# Tuning a nanobody against a Novosphingobium PilZ domain-containing protein

The target is a PilZ domain-containing protein from Novosphingobium, possibly just one domain of it: MTTKSPQDIYELAAQEDRSAIRQRISIPAGFRASGTKGFQTAVRDLSLSGFSATAISRIPPRTMCWLTLPEMEALPARVIWWEDGLVGCAFEQLLNPTVLETVLARWRSQGSAPGN

The starting nanobody, numbered sequentially rather than by an antibody scheme: QVQLQESGGGLVQAGGSLRLSCAASGITSITLNVAWYRQTPGKQRERIAIIRFFGRIKYVDSVKGRFTISRDDAKNTMYLQMNSLIPEDTAVYYCNLLQMENGDFVEFWGRGTQVTVSS

Here is the predicted structure of the unmutated complex.
């Protein structure tokens, strides 16, 4: 009987994150882990529920962090993993789907075509 | 609330294969990691395979090349394909989910399934 509840929205976002295929992107962004000044980076994966970005130095799991996408306010997140120069984070609140689509459309258009 | 059910365990001869399944129900939040663990009597439970957030997969060295973790998002089920089994793989195998609920990390475990590899 549950077709459209807040938990159903989280279920859809979780299914999206579990998908094996993600579009490759490179979005310039600010990243700041709690207790640090932060740095400019490139977002490599972006979804309703989170992102990955380049981070040369290890950042411990569970660390509070913030992502600032171009022309947007900082988005609070939590570090899930760090390895091989990438940090993976989950947003504290799901992104608005329209906002996500707009960001992806603007930055994916440069490399949206698969390699010819 | 989240319930995990493993299946597919049993007795198999060395060199054989098994496919374990872990069906998840009651998922209401974001799944951050899915993993398989195993435990032999008298030893601590060992994580042997994990799918991290955004699909990054890691294995312990003892199973690399022989075991494959995967999942089917449509069925909320994850799998462990175990090939080239050896007696040292005999253990109880557990599936594990890590979720974020209201900003907190919450971990869920299955009840386990026995795998016995005879020589």

Nothing here is measured in a lab; every structure and every effect is a computed prediction.

## CDR2 and its neighboring loops

The thing to know about the first mutant, R52K, is that it leaves the predicted interaction about the same. In CDR2, the binder's R52 rests against target W81 and forms a salt bridge with target E83. Lysine keeps the bridge but loses W81, and the pose shifts. Keeping the positive charge may be enough here. The starting design remains the reference, meaning the best design so far, on which each mutant is built.

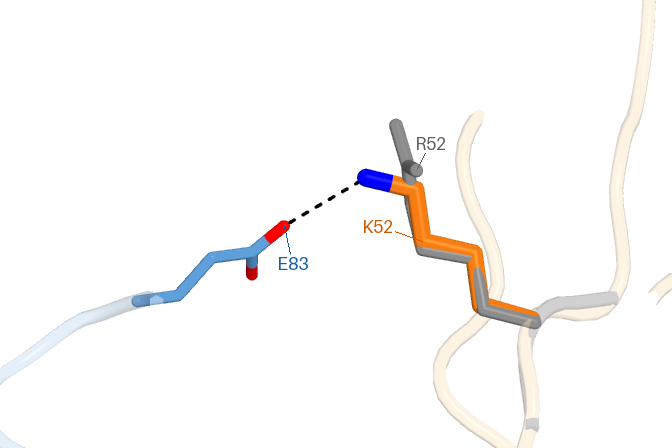
R52K near target E83, with the old binder laid onto the new pose, the old side chain gray, the new one orange and the target residue blue. Dashes in these pictures mark polar contacts in a single prediction; the description keeps to bonds found in a majority of the models.

The next mutant combines S29M, F54Q, G103R and F105L, and per the model it severely impairs recognition. No reliable pose emerges, so there are no new contacts to read. In the reference, binder F54 lies against target D45, S47, G50 and F51. Losing that ring could be costly, but no single replacement can be blamed.

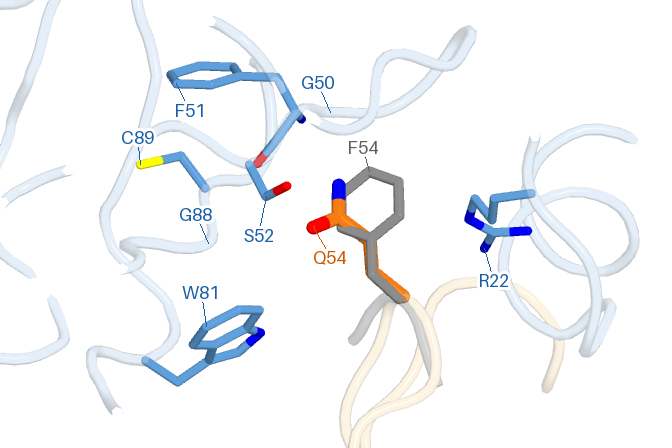
F54Q, laid onto the earlier design's pose, near target G50, F51, S52 and W81.

## The CDR3 contact and the start of CDR1

Predicted binding under G103A is preserved. This CDR3 position hydrogen-bonds to target R78 through its backbone, which alanine can do too. The added methyl group meets target E92 without a clear benefit.

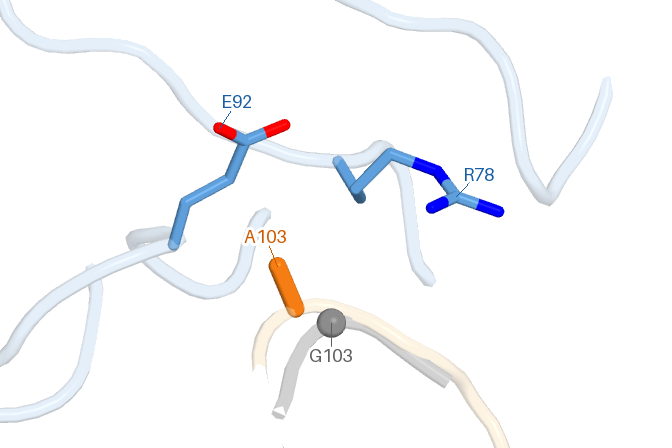
G103A beside target R78 and E92.

Computed affinity after I27L is essentially unchanged. Neither isoleucine nor leucine holds a lasting contact with the target from this CDR1 position, so there is probably little to gain or lose.

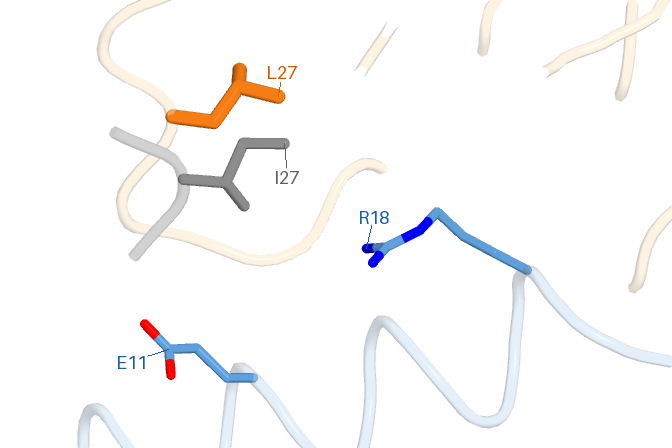
I27L with target E11 and R18.

The thing to know about F105L is that it strengthens the predicted interaction. The binder's F105 sits against target R62 and I80. Leucine keeps both, reaches target R78 and adds a hydrogen bond from its backbone to R62. Nearby, binder L98 now meets target I80, and binder D104 forms a salt bridge with R78. The smaller hydrophobic side chain may let CDR3 settle more snugly. F105L enters the reference, despite having been part of the earlier losing combination.

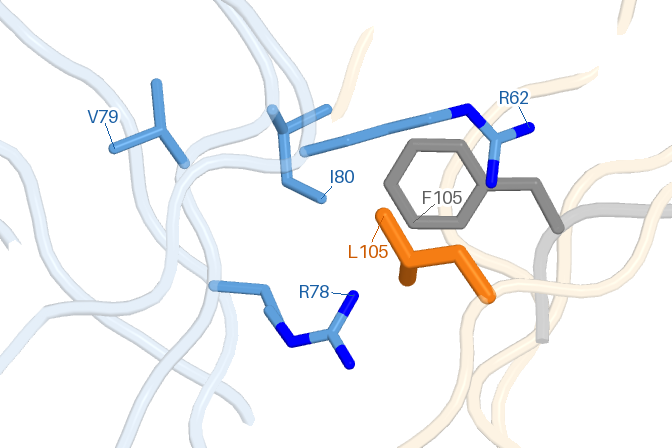
F105L among target R62, R78, V79 and I80.

## CDR2 against target G50, W81 and C89

Per the model, F53H probably leaves recognition intact. The binder's F53 covers target D17, S49, G50, I80, C89 and A90, while its backbone hydrogen-bonds to target W81. Histidine keeps the G50 packing and makes a hydrogen bond to S49, which may offset the contacts it gives up.

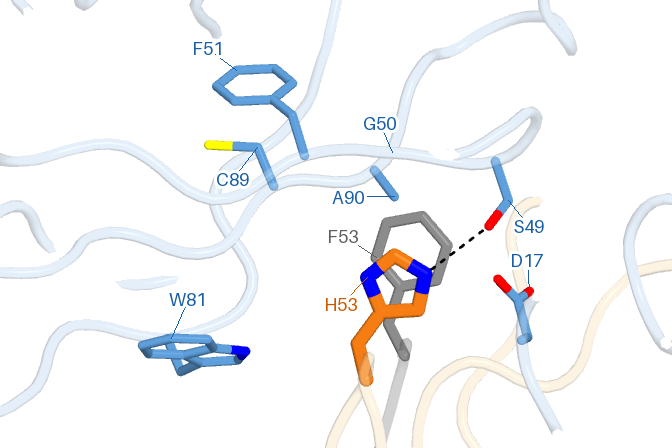
F53H with target S49, G50, W81, C89 and A90.

Under F53G, F54L, K58R and G103P together, modelled binding is badly impaired. The binder can no longer be placed with confidence. Two adjacent CDR2 rings are gone, and proline constrains the CDR3 backbone where it bonds to target R78 in the reference. Either could matter, and this mutant cannot separate them.

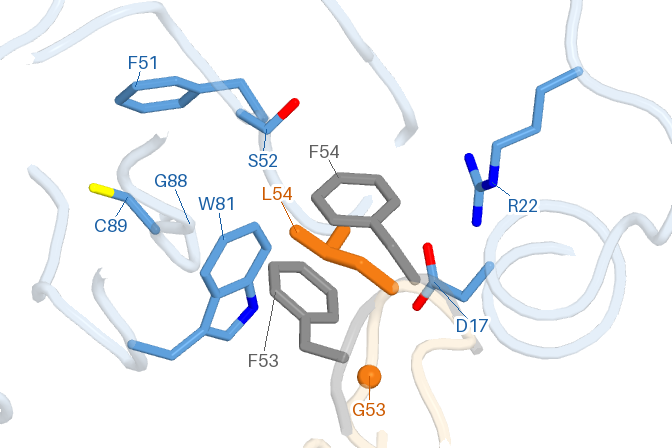
F54L and F53G, laid onto the earlier design's pose, near target F51, W81 and C89.

Predicted affinity after F53Q is greatly improved. Glutamine trades the ring's broad packing for hydrogen bonds to target W81 and the backbone of target C89. Its amide can both donate and accept, and apparently has the right reach for these partners. Polarity alone seems insufficient, since histidine bonds elsewhere and brings no gain. F53Q joins F105L in the reference.

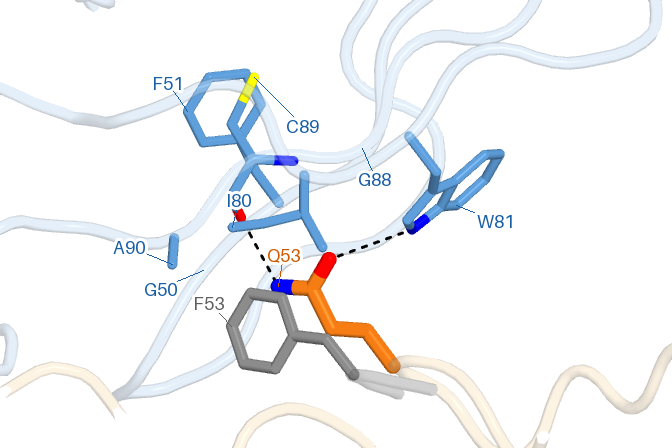
F53Q among target G50, I80, W81, C89 and A90.

## CDR3 and target R62

The thing to know about E101L is that it is expected to leave the interaction alone. Neither side chain engages the target steadily, which likely explains why even swapping a charge for a hydrophobic group makes so little difference.

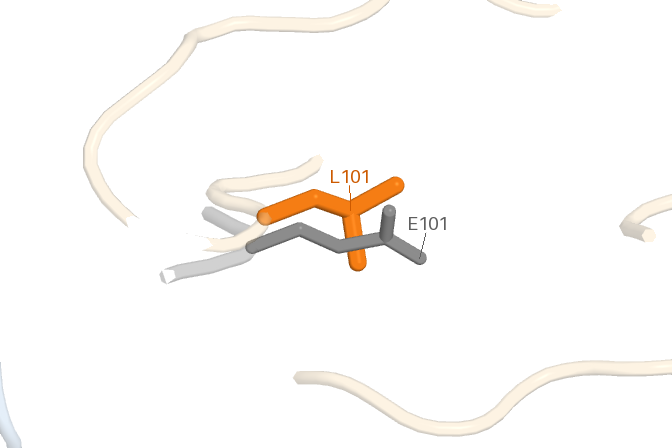
E101L, with no target residue close enough to be drawn.

Per the model, L105R probably impairs recognition. Leucine touches target R62, R78 and I80, whereas arginine keeps only R62 and puts a positive charge beside it. Binder L98 and M100 lose packing too. Charge repulsion and a poorer hydrophobic fit are plausible causes, and the reference keeps L105.

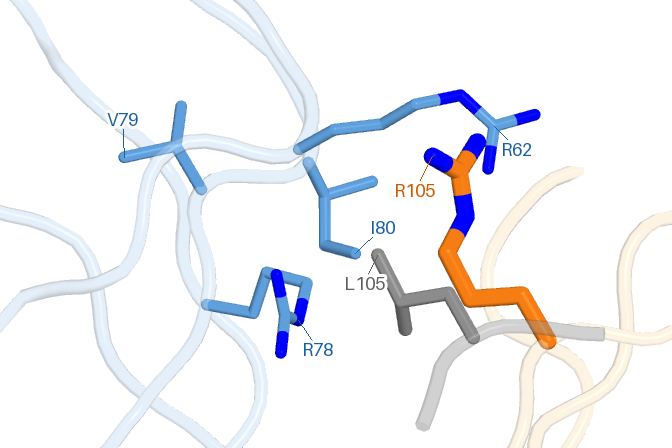
L105R with target R62, R78, V79 and I80.

Computed binding under E107D is preserved. The binder's glutamate only grazes target R62, while aspartate forms a salt bridge with it. That brings no clear gain, perhaps because water competes for both charges, and the replacement is not kept.

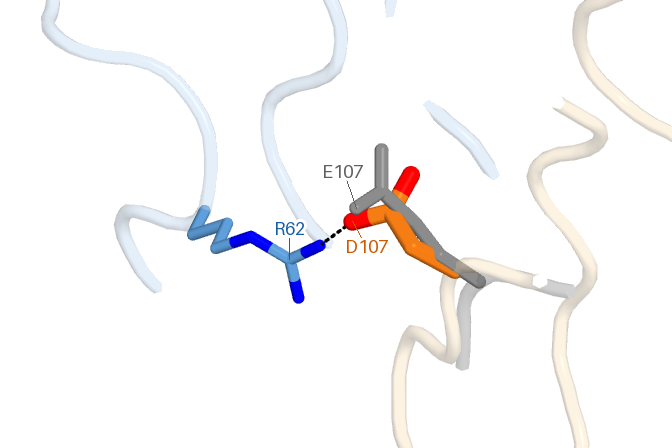
E107D beside target R62.

## Across the CDR1 and CDR2 face

Expected affinity after S29G is about the same. The backbone of binder S29 hydrogen-bonds to target Y10 in the current reference, and glycine makes no stable contact. That bond therefore looks dispensable.

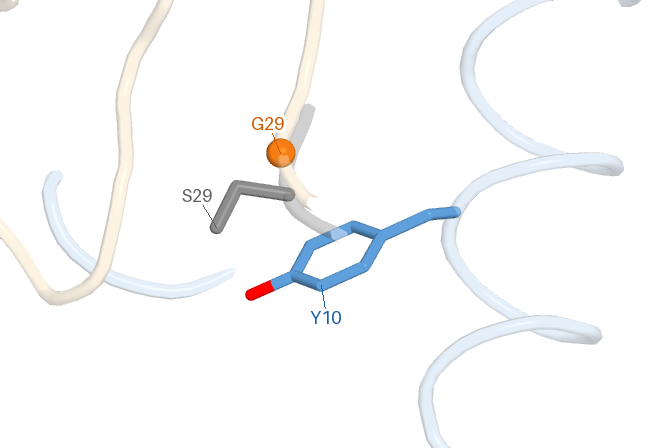
S29G beside target Y10.

The thing to know about G55R is that it hardly alters the predicted interaction. Where glycine has no regular partner, arginine hydrogen-bonds to the backbone of target R18 and S19 and lies along target S19 and A20. Meanwhile D73, in the binder's framework, loses its salt bridge to R18, so gains and losses may cancel.

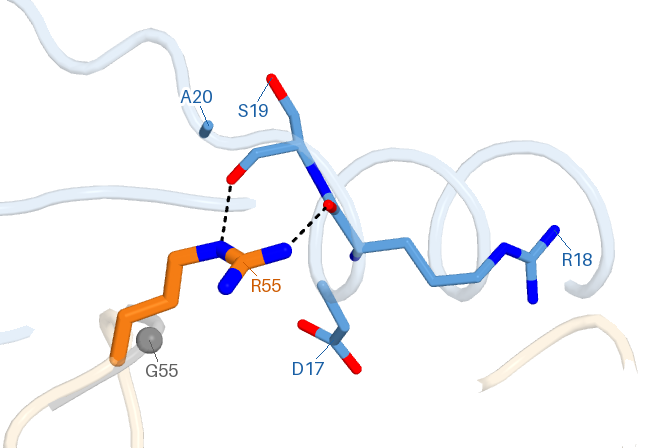
G55R with target D17, R18, S19 and A20.

Per the model, the mutant carrying S29Y, N33T, F54T and G55V sharply impairs recognition. Binder Y29 reaches target Y10 and L94, but binder I30 loses Y10. Threonine at binder position 54 keeps target D45 while giving up target G50, F51 and S52, and neighboring Q53 loses its bond to target W81. Binder T33 and V55 offer little contact. Disruption around Q53 and F54 is a reasonable explanation, though no replacement is isolated.

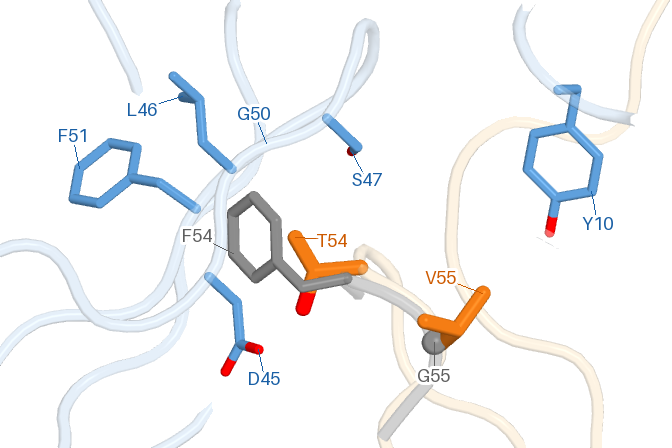
F54T and G55V, with the old binder laid onto the new pose, near target D45, S47, G50 and F51.

Under S29G, N33L, R56Y and E101L together, predicted binding is improved. Binder L33 now packs against target I80, which asparagine only brushes. At binder position 56, tyrosine replaces arginine's salt bridge to target D45 with a hydrogen bond, keeps target W81 and adds packing on target D45 and L86. Some CDR3 contacts drop out, including the bridge from binder D104 to target R78. Since S29G and E101L are each neutral alone, N33L, R56Y or both are the likelier contributors. All four enter the reference.

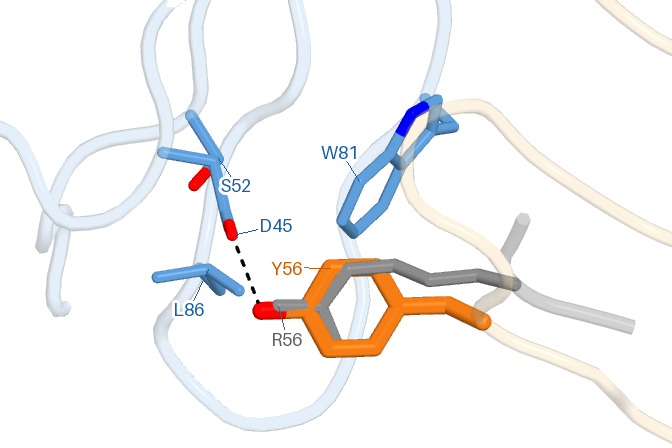
R56Y among target D45, S52, W81 and L86.

Modelled affinity after Q53W is greatly reduced. Tryptophan spreads over target D17, S49, G50, C89 and A90, much like the original phenylalanine, but forfeits glutamine's hydrogen bonds to target W81 and C89. Well-placed polar bonds again seem to count for more here than covered surface, and Q53 stays.

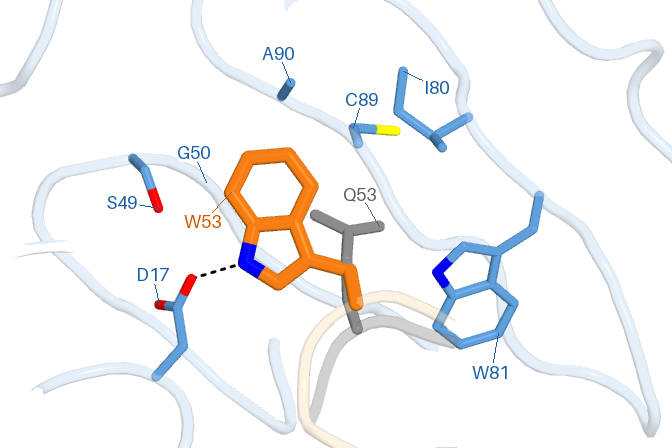
Q53W with target D17, S49, G50, W81, C89 and A90.

## The whole interface

The best design carries S29G, N33L, F53Q, R56Y, E101L and F105L. It is predicted to bind far better than the start, with a confidently modelled interface.

Its sequence: QVQLQESGGGLVQAGGSLRLSCAASGITGITLLVAWYRQTPGKQRERIAIIRQFGYIKYVDSVKGRFTISRDDAKNTMYLQMNSLIPEDTAVYYCNLLQMLNGDLVEFWGRGTQVTVSS

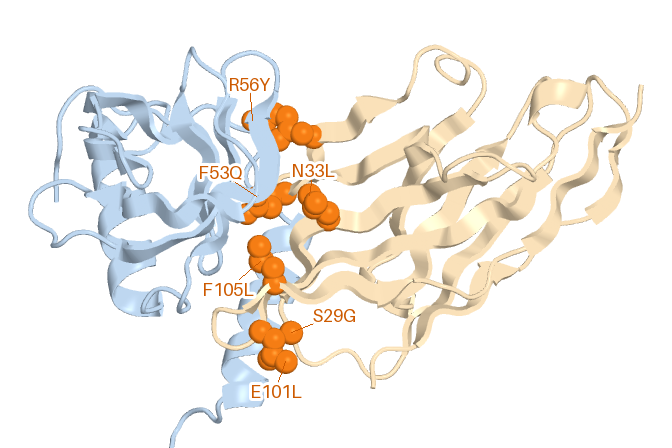
The final complex, with the target pale blue, the binder pale orange and side chains that differ from the start as orange spheres.

The predictions favor an interface built around CDR2. The clearest preference is glutamine at binder position 53, bonding to target W81 and the C89 backbone. Beside it, binder F54 covers target D45, S47, G50, F51 and S52. Every mutant that replaces this ring fares far worse, although each carries other replacements too. Either arginine or lysine at binder position 52 pairs with target E83, and tyrosine at 56 appears to suit target D45, W81 and L86.

Around target I80, the favored design uses leucines at binder positions 32, 33 and 105, of which only 105 is tested alone. At the edges, binder I30 meets target Y10 and L94, binder D73 pairs with target R18, and the backbone of binder G103 bonds to target R78.

The predictions argue against a bulky ring in place of binder Q53, against arginine at 105 beside target R62 and, more tentatively, against shrinking F54. The single replacements tried at binder positions 27, 29, 55, 101, 103 and 107 change little, even when they add a contact.